# Substitutions in a minibinder against a Mobiluncus methyltransferase

The target, methylated-DNA--[protein]-cysteine S-methyltransferase from Mobiluncus: MFEPFASALEDWEVGDQNAWRYQLDLLYPLDSDFRESVREALLRTRRGEVISYASLARRIREPKAVRAAASACATNPIALVVPCHRVVPSASAPQFSEVKVAVLEEVKELGSEAQQFVAKPRRKIPKRTLRLAAERLQLVDLGEYAYGSKLKRALVEFELAWKISDTAKRAAKR

The starting binder, a 66-residue minibinder: SDEERARLRKEQGELLLQIFDALRKGNKEEAEKALEEYKRVLRRYLEVYFGSPEIAESIIKVLFGQ

Computed backbone of the complex, before any changes:
């Protein structure tokens, strides 16, 4: 059996697993109040959501501390569990939102034909679903990432693909 | 040390990509192999980041159930 972390990866629930939040807080005794606030704000984001660095700073009630919030993201010691991949440049967040709304509406309009985008057994996202997410996001600049921009793009695309699959499943049942 | 931390983060990113690709393909054996290597690299990174093998090991236990 996979360990808890590997199981969360298979379910693609990393970052939505609040149980680790409490244990991480116990293990970060030297973290600053600011860095803790950033971590908590990131843990409240959901799969398929992105926010800007400016929005992150506002969410922690430090709207002038955008560079400090970005630094806290860049020095995040635990990728995926603390989902700093969901933070993008300010111009990119509305572009992502527009792409997401549009592609989910397209999928809803397919009705039973949306079945082609539904995740298969063992949480296997179809290649066409991943391709659709990637194609719709290709012109959105997701920005840099301390763990590599290629990984960031893969994570953001994969999370959108899961949203497409969830929407497709509901649409196909109609 | 800044360079070492950056290198270890990049190495983690490459391993995480391998894990996700293997999971998407349903290749559990490949995913498990990449995960073990990821665990080793993450442990070294956390040792450097916190300056404490003890803190690093505690975090590894929380994440991986040991």
């Amino acid at each position: 059996m996979f360990e808890p972390f590997a199981s969360a990866l298979e379910d693609w629930e990393v970052g939505d697993q609040n149980a680790w939040r409490y244990q991480l807080d116990l293990l970060y005794p030297l973290d600053s109040d600011f860095r803790e606030s950033v971590r908590e704000a990131l843990l409240r984001t959901r799969r398929g959501e992105v926010i800007s660095y400016a929005s992150l700073a506002r969410r922690i009630r430090e709207p002038k501390a955008v560079r400090a919030a970005a630094s806290a993201c860049a020095t995040n010691p635990i990728a995926l569990v603390v989902p700093c991949h969901r933070v993008v440049p300010s111009a990119s967040a509305p572009q992502f939102s527009e792409v997401k709304v549009a592609v989910l509406e397209e999928v809803k309009e397919l009705g039973s034909e949306a079945q082609q985008f539904v995740a298969k057994p063992r949480r296997k996202i179809p290649k066409r679903t991943l391709r659709l997410a990637a194609e719709r996001l290709q012109l959105v600049d997701l920005g840099e990432y301390a763990y590599g921009s290629k990984l960031k793009r893969a994570l953001v695309e994969f999370e959108l693909a899961w949203k497409i699959s969830d929407t497709a499943k509901r649409a196909a049942k109609r | 040390s800044d360079e070492e931390r950056a290198r270890l983060r990049k190495e983690q990113g490459e391993l995480l990509l391998q894990i996700f690709d293997a999971l998407r393909k349903g290749n559990k054996e490949e995913a498990e192999k990449a995960l073990e290597e990821y665990k080793r690299v993450l442990r070294r990174y956390l040792e450097v980041y916190f300056g404490s093998p003890e803190i690093a090991e505690s975090i590894i236990k929380v994440l991986f159930g040991q």

Binder helix 1 faces target L9, W12, L80 and the stretch from A146 to L155. Helix 2 meets target E3, F5 and P77, while helix 3 reaches target F5, Q23 and L27. Below, residues belong to the binder unless marked as the target's.

Every structure and every effect on binding here is computed, not measured. Each round is compared with the parent, the best design so far.

## Round 1: I19->F + F20->S + L46->H

Problem: How does I19->F + F20->S + L46->H look for binding?

Solution: Poor; predicted binding deteriorates. F20 in the parent nestles among target L9, W12, L80, L151 and L155, whereas I19 and L46 only graze the target. Putting a small, polar serine in that hydrophobic patch is the likely fault, but the variant has no reliable placement to confirm it.

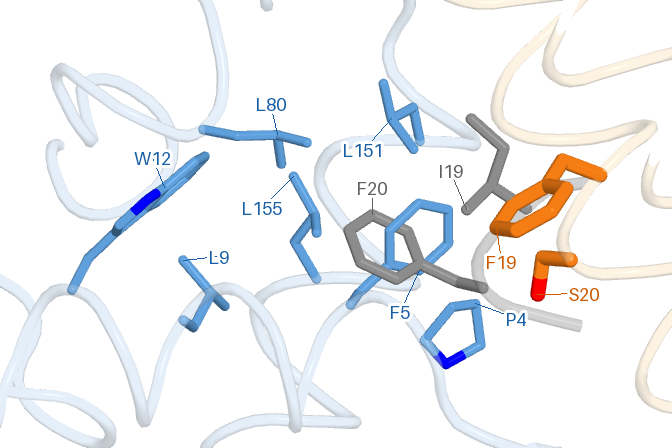
F20->S and I19->F near target L9, W12 and L151, with old side chains gray, new ones orange and target residues blue. Dashes in these pictures mark polar contacts in a single prediction; the text counts only contacts that most of the models share.

## Round 2: F20->A

Problem: If I introduce F20->A, does predicted binding go down?

Solution: Yes, it drops. Removing the ring alone leaves the binder's placement uncertain, suggesting that F20 anchors helix 1.

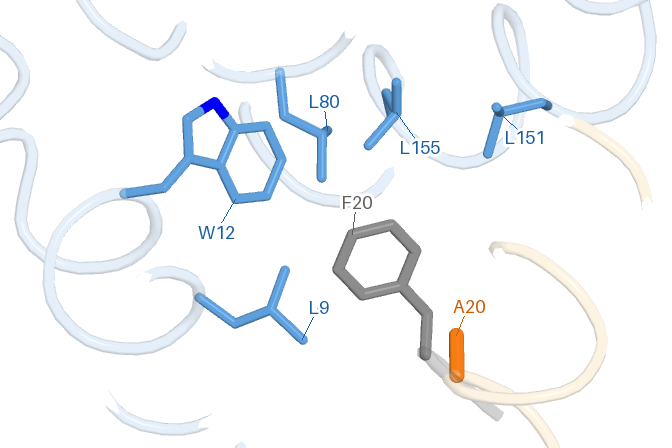
F20->A beside target L9, W12, L80, L151 and L155.

## Round 3: S58->V

Problem: Weaker or stronger: the binder with S58->V?

Solution: Neither, by prediction, so the parent stays. On helix 3, serine makes no lasting contact and valine merely brushes target L26. F20 loses target W12, and L63 its backbone hydrogen bond to target F5, with little net effect.

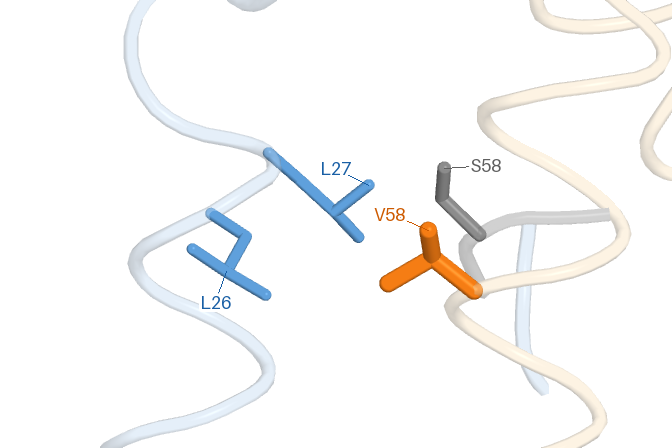
S58->V near target L26 and L27.

## Round 4: I59->K

Problem: How does I59->K look for binding?

Solution: Very promising: predicted binding improves greatly, and this becomes the parent. Isoleucine rests against target L27, while lysine hydrogen-bonds to the backbone of target L26. A long side chain ending in a donor seems to suit this part of helix 3. Meanwhile, F20 trades target L155 for target E13.

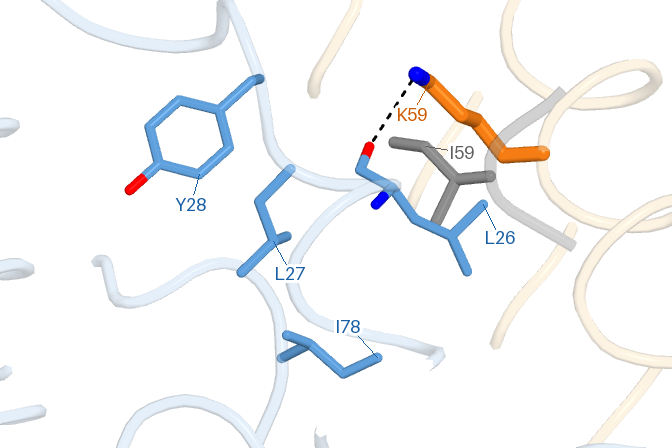
I59->K near target L26, L27 and Y28.

## Round 5: G13->K + L23->A

Problem: If I introduce G13->K + L23->A, does predicted binding go down?

Solution: Yes, steeply, and no dependable complex emerges. In the parent's helix 1, G13 lies close to target Y147 and L151, and L23 has a backbone hydrogen bond with target K124. Lysine may not fit where glycine sits, but the two effects cannot be separated.

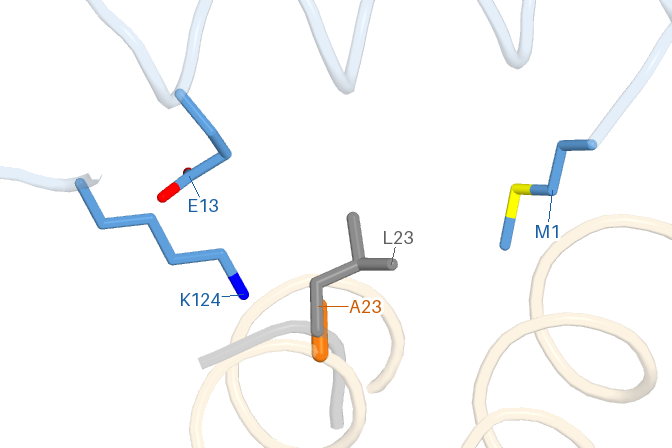
L23->A near target E13 and K124, with the variant laid onto the parent's pose.

## Round 6: E32->R + L42->H + Y49->F

Problem: Weaker or stronger: the binder with E32->R + L42->H + Y49->F?

Solution: Stronger, by prediction, and all three helix 2 substitutions carry forward. Unlike leucine, H42 reaches target Y28, lying against it and forming a hydrogen bond. F49 keeps the tyrosine's contact with target P77, and position 32 stays clear of the target. The binder also resettles, so the credit cannot go to one substitution.

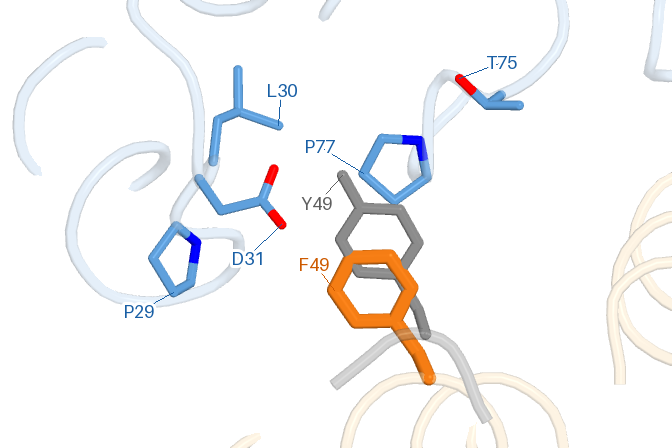
Y49->F near target D31, T75 and P77.

## Round 7: L23->K + Y45->H

Problem: How does L23->K + Y45->H look for binding?

Solution: Promising: predicted binding improves, giving a new parent. L23 leans on target E10, whereas K23 lies along target E13 and forms a salt bridge with it, a plausible gain on this acidic surface. H45 retains the contact with target P77.

As the binder repositions, L16, F20 and L35 gain target L80, L151 and F5, respectively. H42 now hydrogen-bonds to the backbone of target P77 instead of target Y28, and K59 only skims the target.

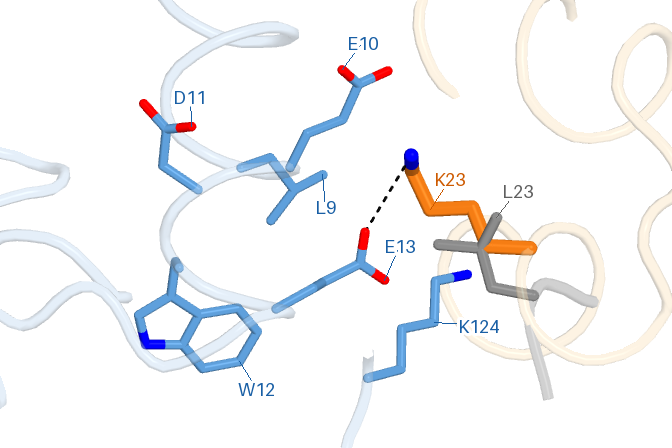
L23->K near target E10 and E13.

## Round 8: K23->R + L35->M + G65->Q

Problem: If I introduce K23->R + L35->M + G65->Q, does predicted binding go down?

Solution: Yes, it drops. R23 bridges to both target E10 and E13, but M35 keeps only target A6, losing target F5. Q65, like glycine, hardly reaches the target. L63 also loses its backbone bond to target F5, so losses around that residue may outweigh the extra salt bridge.

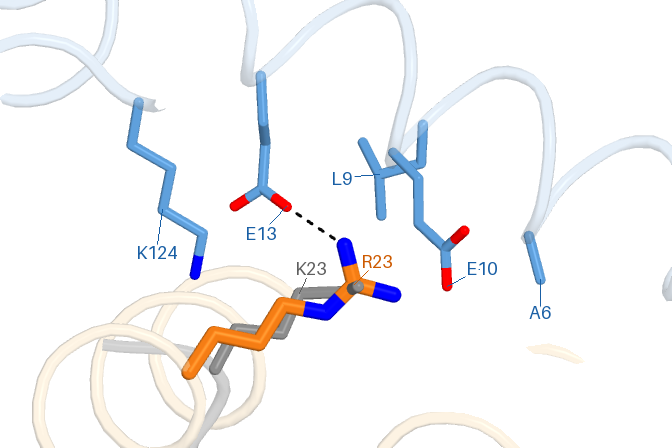
K23->R near target E10, E13 and K124.

## Round 9: R9->L + F49->Y + K59->A

Problem: Weaker or stronger: the binder with R9->L + F49->Y + K59->A?

Solution: Much weaker, by prediction. Leucine at 9 keeps target A146 and Y147 but cannot supply arginine's hydrogen bond to the backbone of target A74. A59 just grazes target L27, and K39 loses its salt bridge to target E3. Y49 gains hydrogen bonds to target D31 and R35, apparently too little to compensate.

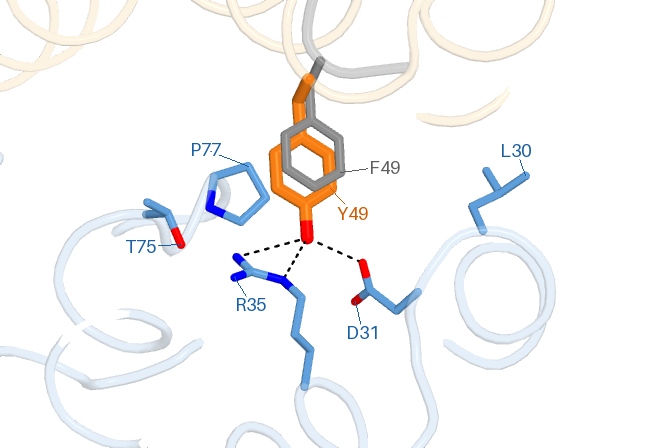
F49->Y near target D31, R35 and P77.

## Round 10: Y38->F

Problem: How does Y38->F look for binding?

Solution: Poor; predicted binding deteriorates. Either ring sits against target F5, but H42, one helical turn away, loses its bond to target P77. The hydroxyl may support that arrangement indirectly.

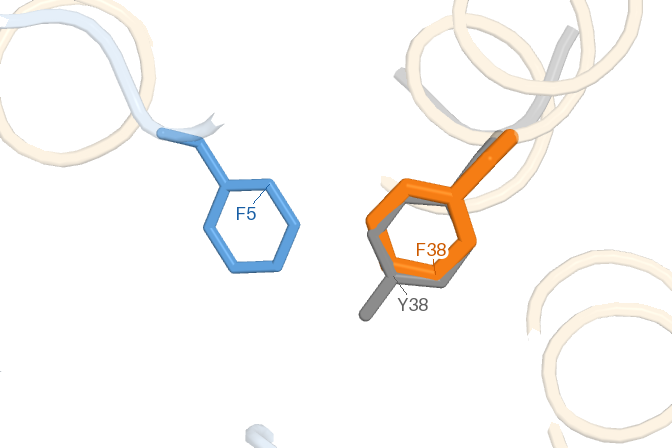
Y38->F beside target F5.

## Round 11: F49->Y + K59->I + L63->R

Problem: If I introduce F49->Y + K59->I + L63->R, does predicted binding go down?

Solution: Yes, it drops. Y49 again bonds to target D31 and R35, and I59 meets target L27 and I78. However, R63 gives up leucine's fit against target Q23 and I78 and the backbone bond to target F5, and the binder moves. A charge probably sits badly in these largely nonpolar surroundings.

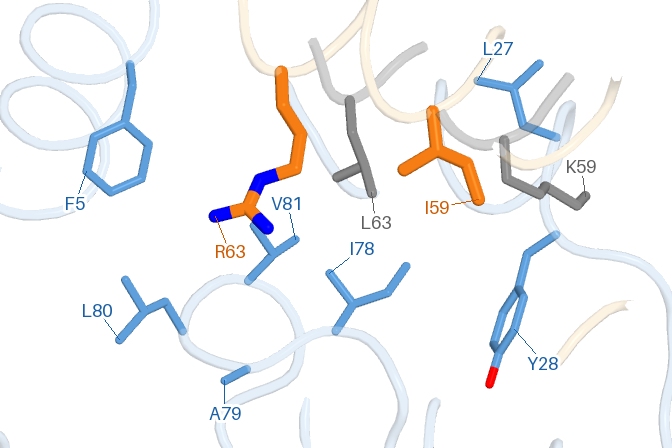
L63->R and K59->I near target F5, L27 and I78.

## Round 12: E14->R + L17->R + L63->H

Problem: Weaker or stronger: the binder with E14->R + L17->R + L63->H?

Solution: Far weaker, by prediction. R14 loses a faint contact with target Y147. R17 exchanges packing against target K150 and L151 for a hydrogen bond to the former's backbone. With the binder displaced, H63 meets target Y28 instead of target F5, Q23 and I78. Losing two well-seated leucines is the likely cost.

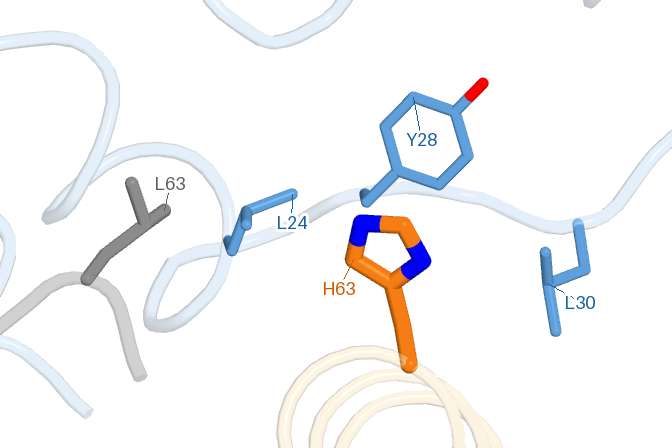
L63->H near target L24, Y28 and L30, with the parent laid onto the new pose.

## Round 13: L46->M

Problem: How does L46->M look for binding?

Solution: Very poor; predicted binding deteriorates sharply. Methionine presses on target P77, which leucine only brushes, and H42 loses its bond there. The longer side chain may crowd this target loop.

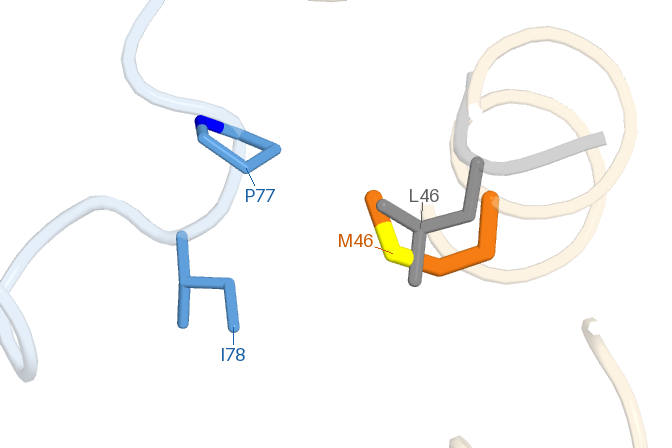
L46->M beside target P77 and I78.

## Round 14: L17->F + K23->Y

Problem: If I introduce L17->F + K23->Y, does predicted binding go down?

Solution: Yes, sharply. F17 keeps leucine's contacts and adds target A154, but F20 slips off target L151. Uncharged Y23 loses the salt bridge to target E13 and finds no replacement. Either change could be responsible.

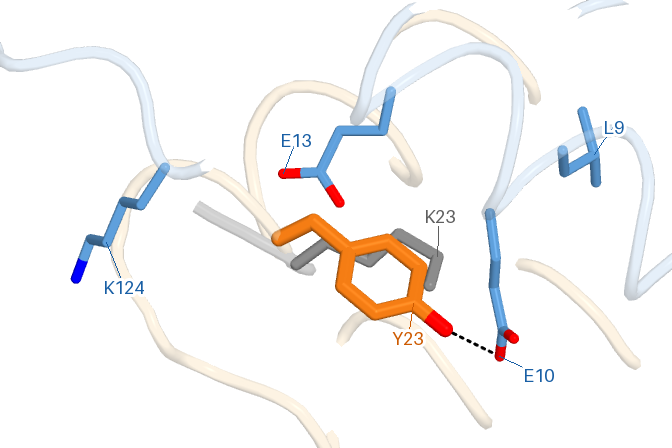
K23->Y near target E10 and E13.

## Round 15: K39->Y + F49->I + G65->H

Problem: Weaker or stronger: the binder with K39->Y + F49->I + G65->H?

Solution: Weaker, by prediction. Y39 touches target F2 but forfeits the salt bridge to target E3. I49 still meets target P77 and H65 gains packing against target P4, while H42 loses its hydrogen bond. The added packing seems not to repay the lost polar contacts.

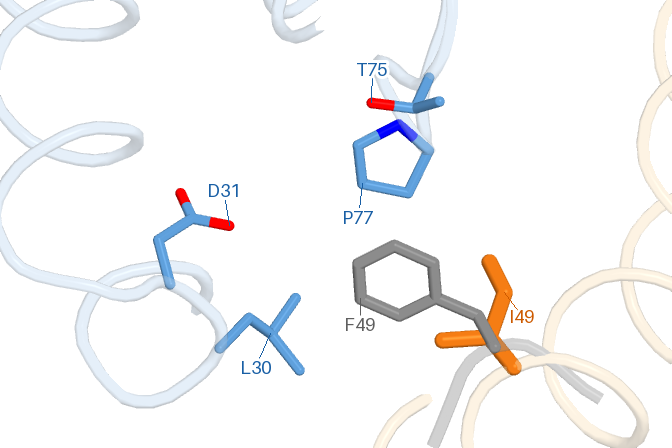
F49->I near target L30, T75 and P77.

## Round 16: F20->L + L46->R

Problem: How does F20->L + L46->R look for binding?

Solution: Very poor; predicted binding falls steeply. Leucine at 20 keeps target L9 but loses target W12, L151 and L155, suggesting it is too small. R46 reaches target Y28 and bonds to the backbone of target L27. The binder shifts, pulling L35 from target F5 and A6 and breaking H42's bond to target P77.

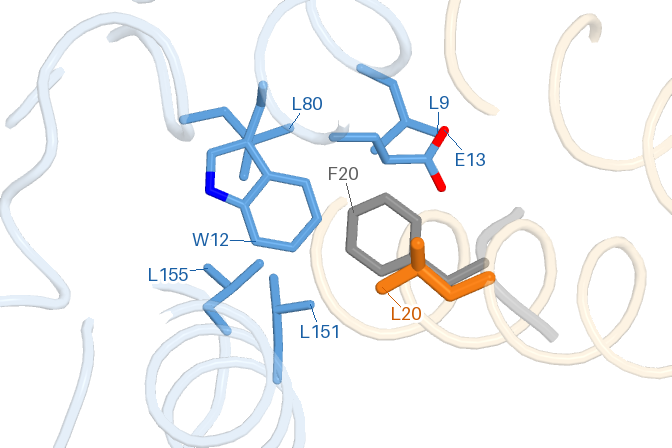
F20->L among target L9, W12, L151 and L155.

## Round 17: L46->M + V62->I

Problem: If I introduce L46->M + V62->I, does predicted binding go down?

Solution: Yes, greatly. M46 again presses on target P77, H42's bond disappears, and I62 loses valine's contacts with target Q23 and L26. Since L46->M alone is already very costly, the isoleucine's share is unclear.

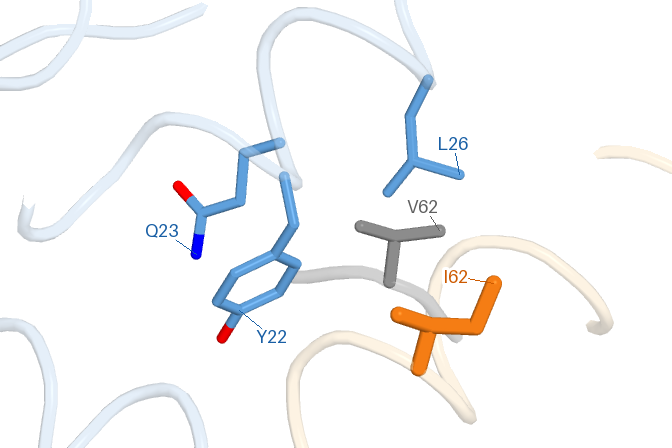
V62->I near target Y22, Q23 and L26.

## The best design

The round 7 design is best overall, with a confidently modelled interface and far stronger predicted binding than the start. It carries L23->K + E32->R + L42->H + Y45->H + Y49->F + I59->K.

Its sequence: SDEERARLRKEQGELLLQIFDAKRKGNKEEARKALEEYKRVHRRHLEVFFGSPEIAESKIKVLFGQ

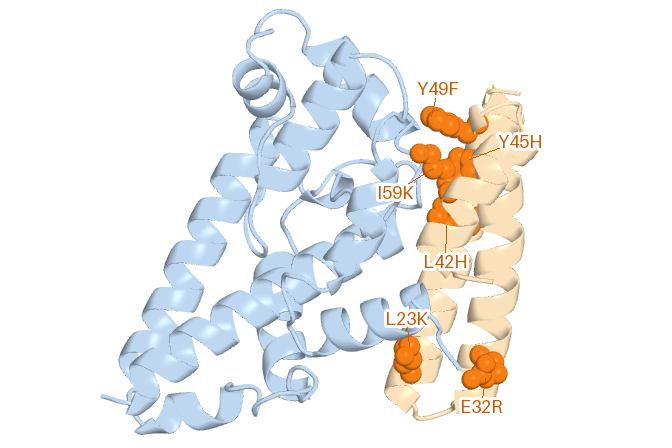
The final complex, with the target pale blue, the binder pale orange and side chains that differ from the start as orange spheres.

## What this target wants

On helix 1, the predictions favor a large aromatic, F20, against target L9, W12, L151 and L155, with L16 and L17 extending the hydrophobic surface. Positive side chains flank it: R9 bonds to the backbone of target A74, and K23 pairs with target E13.

On helix 2, they favor L35 and Y38 against target F5, K39 opposite target E3, and the rings of H45 and F49 against target P77, whose backbone bonds to H42. On helix 3, nonpolar V62, L63 and F64 cover target Q23, L26, I78 and F5. Lysine at 59 gives the clearest single gain, although its hydrogen bond does not persist.

The predictions argue against shrinking F20, removing Y38's hydroxyl and putting methionine at 46. Less certainly, since these come in combinations, they disfavor lysine at 13, polar residues at 63, and losing the charges at 9, 23 or 39. New contacts seldom help when established ones are lost in exchange.